The target was the hydrogenase maturation factor HypA from Eubacteriales.

Target sequence: MHEISVVYDAIRIASENGQKNNIKSINKIFMRIGEFSCINEKSLNFAFDLLKKDTICEDASIIVETIKAKSLCNYCNEEFFIDYTNKICPKCKRHSSNIIGGHEILVWKIEGE

Starting minibinder sequence: GNVVYILPPKAESLEEIVEIVMLAIKSGKGNMPQFEEEARKMGIDPKKPTREEVKEVVLELRKKYKYIVIRIRQ

A model of the two together, with the target as the first chain:
Amino acid sequence: MHEISVVYDAIRIASENGQKNNIKSINKIFMRIGEFSCINEKSLNFAFDLLKKDTICEDASIIVETIKAKSLCNYCNEEFFIDYTNKICPKCKRHSSNIIGGHEILVWKIEGE
Amino acid sequence: GNVVYILPPKAESLEEIVEIVMLAIKSGKGNMPQFEEEARKMGIDPKKPTREEVKEVVLELRKKYKYIVIRIRQ
């Protein structure tokens, strides 16, 4: 369900920008998806294959780049990578809950003819 | 084929956006109407800006647009 709305928006963004740039058929839609976004890539591709029909994206594939989650340490003022099990600043060893990246769901590049 | 970058300003580093603009200029195949219009308003030559001038223009574009759009023809 979440993947369906994500795909719908991705096709809309790609189609609008393709049309504005005189692209008649989109071949690739490049997405950046944060690892904390709760997106299943197989479900995303399944929804895409259904929703792309009769659009300028009909022959397209989605290319996913996963974005690692990051926090900002409030004590050191430095960014560091985290995961669900480890949010401890490597410099000062304090726990950080100031998450600044990892929830991204973006279309950032398209290719077409 | 054609490549279209659709760069949301909050989600992309300033450095990455600047590099893509520099790539488009260097290729000679870039189409960047937002960048070109803003550069001209700022008195910057959109075809031969310095890297610092590109950075200045991109900072203004980040304030105005939901997406910075850059097309590069191949």

All structures and outcomes here were computed, and none was confirmed by experiment.

## Mutant 1

The mutant p.Val4Ala + p.Ala11Leu + p.Glu16Leu + p.Arg71Leu was a far poorer predicted binder than its parent, the starting design. The parent's Val4 had rested against target Asn21 and Ile110, its Glu16 had formed a salt bridge with target Arg32, and its Arg71 had hydrogen-bonded to the backbone of Asn21. The mutant could not be placed reliably, leaving the cause unresolved.

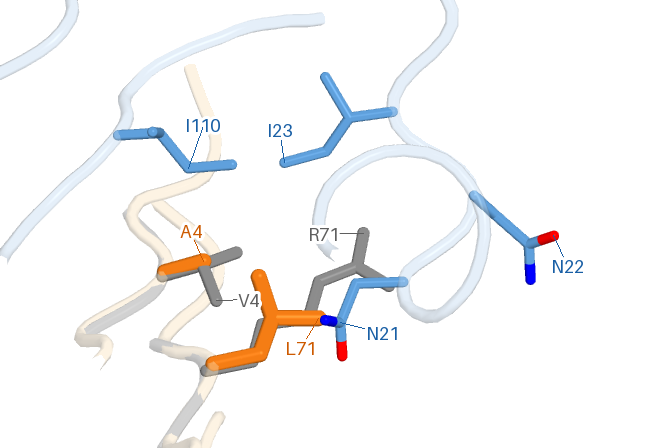
Binder p.Val4Ala + p.Arg71Leu near target Asn21 and Ile110, with old side chains gray, new ones orange and target residues blue. The close-ups each come from a single predicted structure, whose polar contacts are dashed; only those that persist from model to model count as bonds in the text.

## Mutant 2

Introducing p.Pro8Leu + p.Ala11Ser + p.Glu12Met + p.Arg71Asn gave a much poorer predicted binder. In the parent's loop, Pro8 had lain against target Leu106 and Glu12 had paired with target Arg32. No dependable arrangement emerged to show what replaced these contacts.

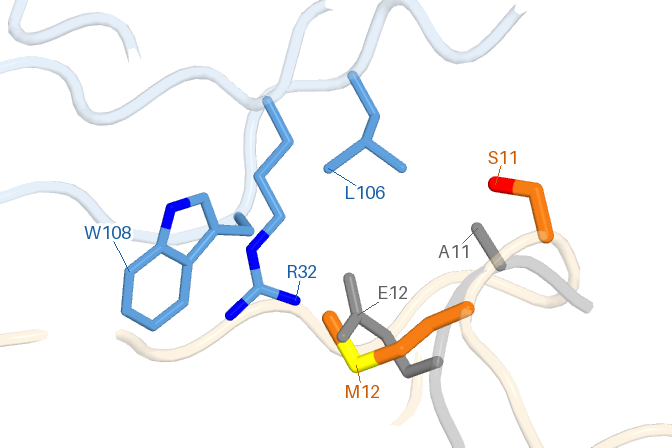
Binder p.Ala11Ser + p.Glu12Met near target Arg32, Leu106 and Trp108.

## Mutant 3

With p.Val3Tyr + p.Tyr5Ile, the design became a far poorer predicted binder. On the binder's first strand, Val3 had contacted target Lys109 and Glu111, and Tyr5 target Trp108 and Lys109. Reversing the order of branched and aromatic side chains may have spoiled that fit, but the modelled complex was too uncertain to tell.

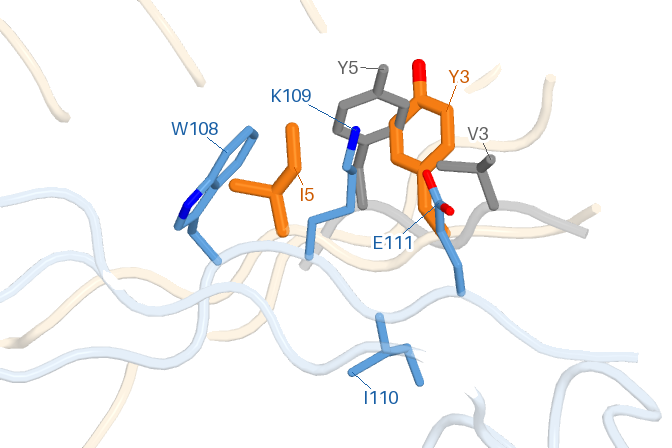
Binder p.Val3Tyr + p.Tyr5Ile beside target Trp108, Lys109 and Glu111.

## Mutant 4

The pair p.Asn2Tyr + p.Val4Ile produced a better predicted binder and became the parent. Both first-strand positions kept their backbone hydrogen bonds, to target Gly112 and Ile110 respectively, and binder Tyr2 met target Ile23 as asparagine had. Binder Ile4 reached Ile23 in addition to target Asn21 and Ile110. Its extra carbon plausibly filled this largely nonpolar patch better, although neither mutation was tested alone.

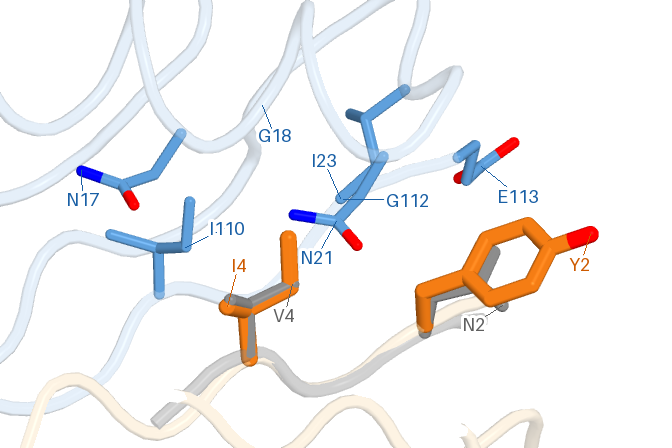
Binder p.Asn2Tyr + p.Val4Ile beside target Asn21, Ile23, Ile110 and Gly112.

## Mutant 5

Combining p.Ile4Phe + p.Ile6Pro yielded a much poorer predicted binder. Binder Phe4 added a contact with target Asn17, but position 6 lost its own Asn17 contact and its backbone hydrogen bond to target Trp108. Proline lacks an amide hydrogen and probably disrupted the strand pairing. Binder Glu12 also lost its salt bridge to target Arg32.

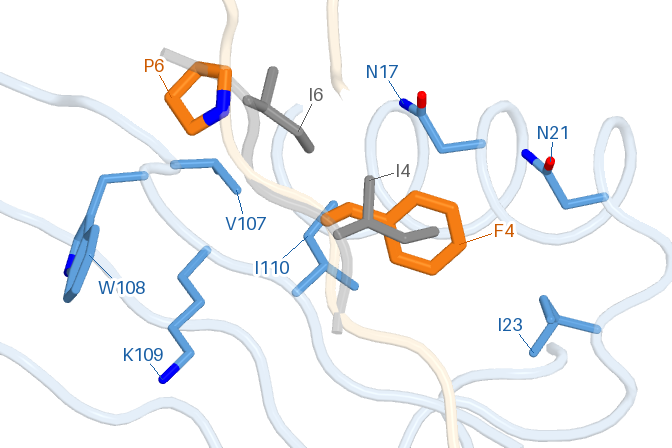
Binder p.Ile4Phe + p.Ile6Pro beside target Asn17, Trp108 and Ile110.

## Mutant 6

The mutations p.Val69Tyr + p.Gln74Lys made a better predicted binder and were carried forward. On the binder's second strand, Tyr69 only grazed target Asn17, as valine had. Binder Gln74 had lacked a stable partner, whereas Lys74 formed a salt bridge with target Glu111, a possible contribution that was not isolated.

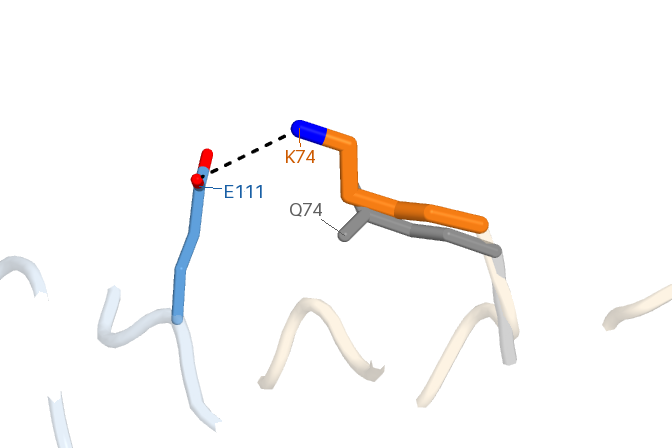
Binder p.Gln74Lys beside target Glu111.

## Mutant 7

The mutant p.Glu12Tyr + p.Glu16Ser was a far poorer predicted binder. Both binder glutamates had paired with target Arg32. Tyr12 instead leaned on target Arg32 and Trp108, while Ser16, in the binder's first helix, made no lasting contact. Leaving the arginine without either acidic partner was a likely cost.

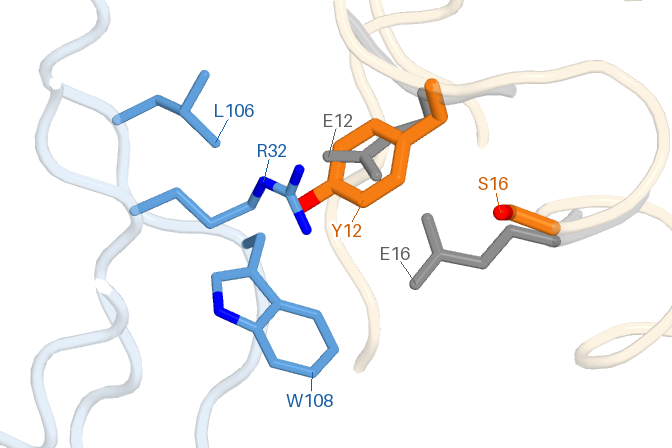
Binder p.Glu12Tyr + p.Glu16Ser near target Arg32 and Trp108.

## Mutant 8

Applying p.Ala11Asn + p.Arg71Asn resulted in a much poorer predicted binder. Binder position 11 lost its faint contact with target Leu106, and position 71 exchanged packing against target Asn21 for a hydrogen bond. Elsewhere, the salt bridge between binder Lys74 and target Glu111 disappeared. These modest changes did not clearly explain so large a decline.

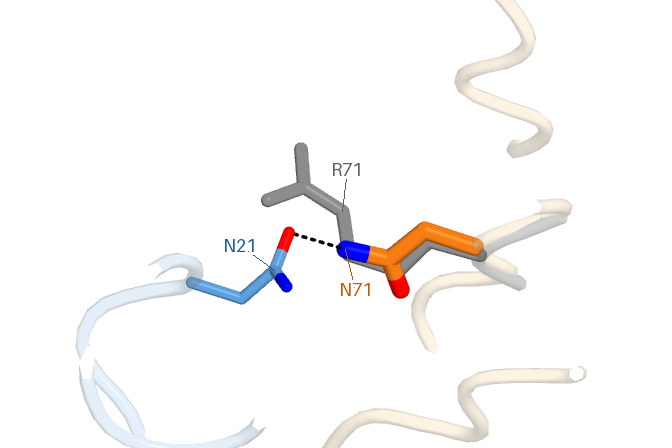
Binder p.Arg71Asn beside target Asn21.

## Mutant 9

The pair p.Ile6Val + p.Tyr69Ser gave a far poorer predicted binder. Binder Val6 retained the contact with target Asn17 and the backbone bond to target Trp108, while binder position 69 brushed target Asn21 instead of Asn17. Both side chains shrank, but the contacts offered little explanation.

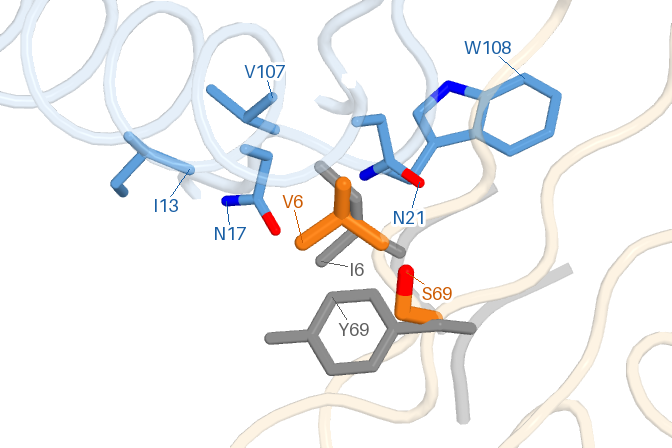
Binder p.Ile6Val + p.Tyr69Ser near target Asn17, Asn21 and Trp108.

## Mutant 10

With p.Tyr2Trp + p.Lys74Tyr, the design was a poorer predicted binder. Binder Trp2 reproduced tyrosine's contacts with target Ile23 and Gly112. Uncharged binder Tyr74 merely skimmed target Glu111, so the lost salt bridge may have contributed, as may the bulk of tryptophan.

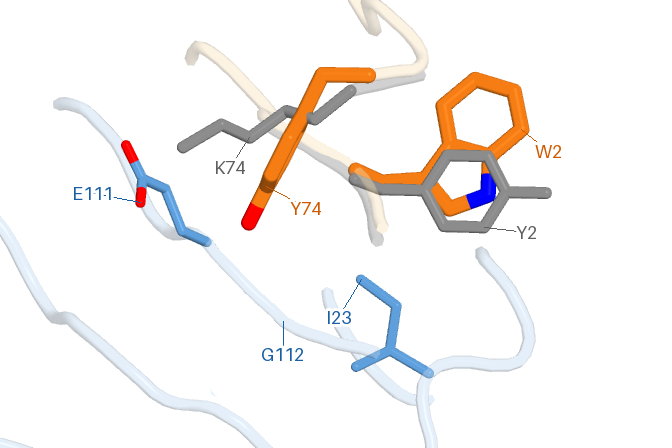
Binder p.Tyr2Trp + p.Lys74Tyr near target Ile23, Glu111 and Gly112.

## Mutant 11

Introducing p.Ile4Trp + p.Ile6Tyr produced a much poorer predicted binder. Both backbone bonds survived, binder Trp4 additionally reached target Asn17 and Glu111, and binder Tyr6 hydrogen-bonded to Asn17. Despite the added contacts, the large rings presumably fitted this surface less well than the isoleucines.

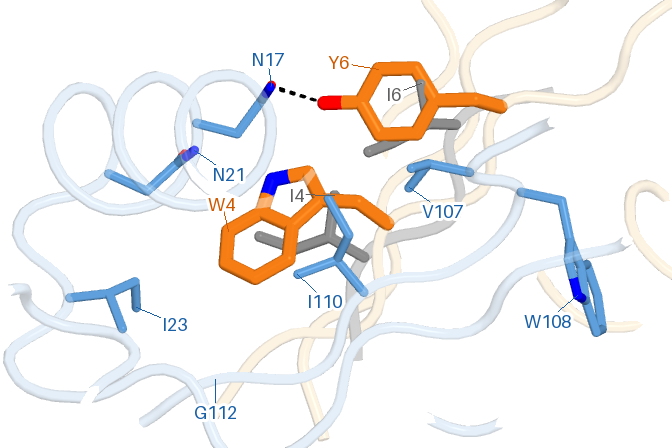
Binder p.Ile4Trp + p.Ile6Tyr beside target Asn17, Trp108 and Ile110.

## Mutant 12

The combination p.Tyr2Met + p.Glu12Ile + p.Arg71Asn + p.Lys74His was a better predicted binder and replaced the parent. The binder's flexible Met2 touched target Asn21 as well as Ile23, and its Asn71 hydrogen-bonded to Asn21. Its Ile12 lay against target Arg32 and its His74 had no persistent partner, so the salt bridges from both positions were dispensable in this setting. No single mutation could be credited, and p.Arg71Asn had also appeared in the much poorer mutant 8.

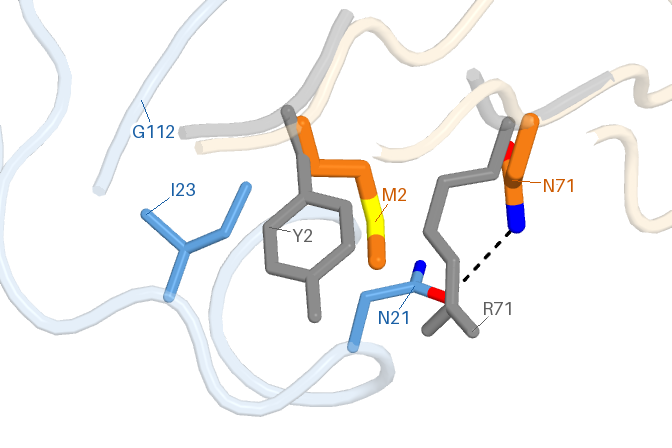
Binder p.Tyr2Met + p.Arg71Asn beside target Asn21, Ile23 and Gly112.

## Mutant 13

The mutant p.Met2Tyr + p.Ile4Val + p.Ile6Leu + p.Val18Thr was a far poorer predicted binder. Binder position 2 lost target Asn21, and position 4 lost target Ile23, suggesting that coverage of this patch mattered. Binder Leu6 added packing against target Trp108, while position 18 remained without a stable contact.

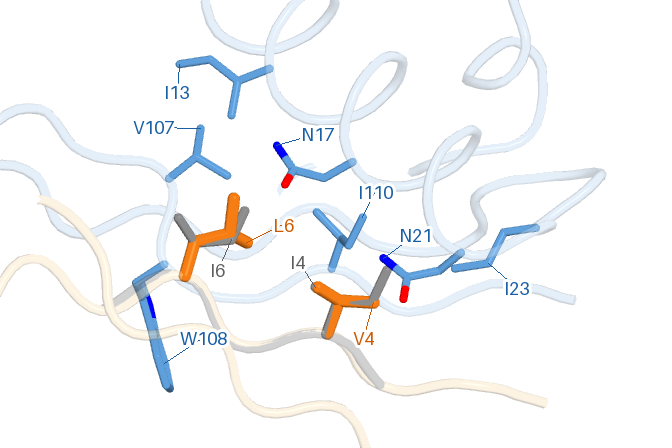
Binder p.Ile4Val + p.Ile6Leu near target Asn21, Ile23 and Trp108.

## Mutant 14

Making p.Val3Lys + p.Leu7Met led to a poorer predicted binder. Binder Lys3 kept valine's contacts but brought a positive charge close to target Lys109, probably causing repulsion. Binder Met7, like leucine, only grazed target Trp108, which binder Ile12 now also contacted.

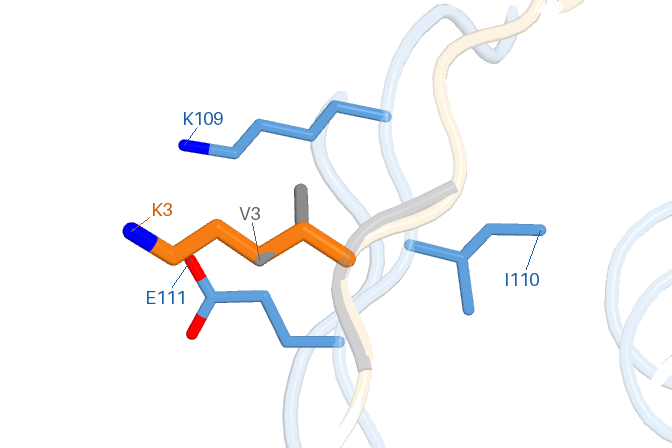
Binder p.Val3Lys beside target Lys109 and Glu111.

## Mutant 15

The pair p.Ile4Glu + p.Glu16Phe made a much poorer predicted binder. Binder Glu4 held on to target Ile110 but lost Asn21 and Ile23, consistent with a carboxylate being ill suited to a largely nonpolar site. Binder position 16 traded its salt bridge with target Arg32 for contact with target Trp108.

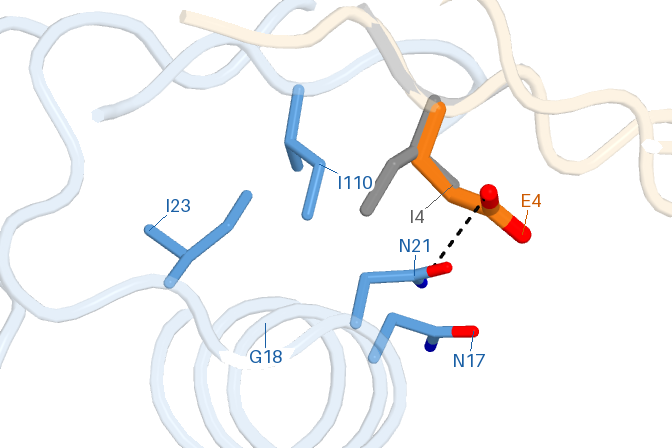
Binder p.Ile4Glu beside target Asn21, Ile23 and Ile110.

## Mutant 16

Together, p.Val3Ile + p.Ile6Leu + p.Pro8Val + p.Glu16Arg gave a poorer predicted binder. Binder Ile3 kept valine's contacts, but Leu6 shifted from target Asn17 to Trp108 and Ile110, binder Ile4 stopped packing against Ile110, and binder Val8 lost target Leu106. Binder Arg16 approached the like-charged target Arg32. These costs apparently outweighed its new salt bridge to target Glu65, its contact with Trp108, and a backbone hydrogen bond from binder Ala11 to Arg32.

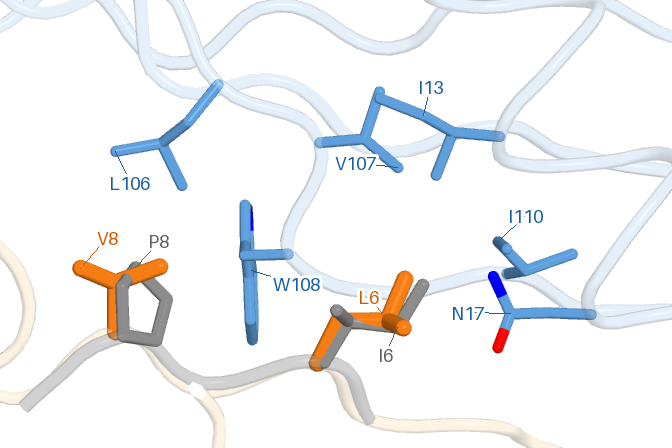
Binder p.Ile6Leu + p.Pro8Val near target Asn17, Leu106, Trp108 and Ile110.

## Mutant 17

The mutant p.Val18Thr + p.Leu23Lys was about as good a predicted binder as the parent, which was retained. Neither position in the binder's first helix engaged the target steadily before or after mutation, which probably explained the indifference.

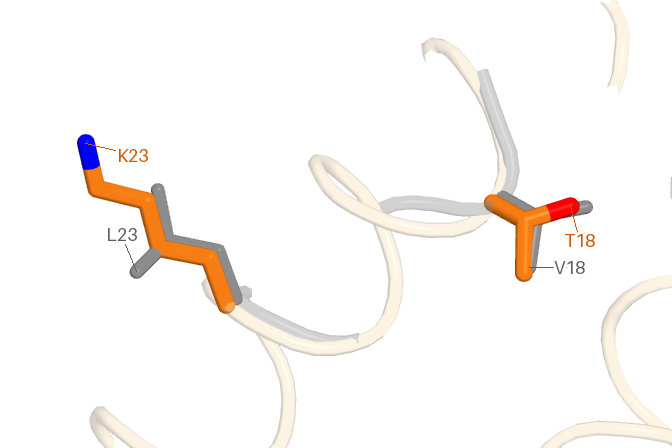
Binder p.Val18Thr + p.Leu23Lys, with no target residue close enough to draw.

## The final design

Mutant 12, descended from mutants 4 and 6, was the best overall and a far better predicted binder than the start, with a confidently modelled interface. It carried p.Asn2Met + p.Val4Ile + p.Glu12Ile + p.Val69Tyr + p.Arg71Asn + p.Gln74His.

Final sequence: GMVIYILPPKAISLEEIVEIVMLAIKSGKGNMPQFEEEARKMGIDPKKPTREEVKEVVLELRKKYKYIYINIRH

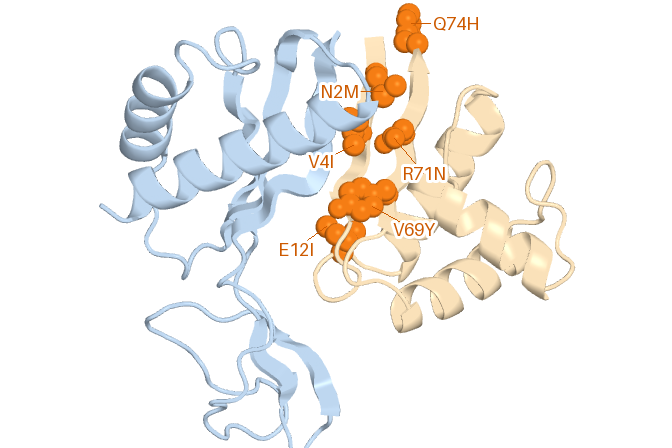
The final complex, with the target pale blue, the binder pale orange and side chains that differ from the start as orange spheres.

The predictions favored a binder strand whose positions 2, 4 and 6 made backbone hydrogen bonds to target Gly112, Ile110 and Trp108. The preferred side chains were nonpolar and medium-sized: Met2 and Ile4 over target Asn21 and Ile23, and Ile6 against target Asn17. Between them, binder Val3 and Tyr5 covered target Trp108, Lys109 and Glu111. Support came from binder Pro8 and Ala11 at target Leu106, nonpolar Ile12 and acidic Glu16 at target Arg32, and polar Asn71 at target Asn21.

Because mutations always came in groups, individual preferences remained inferences. Within that limit, the predictions argued against smaller, aromatic or acidic residues at binder position 4, replacing binder Ile6, Pro8 or Glu16, and placing positive charge beside target Lys109 or Arg32.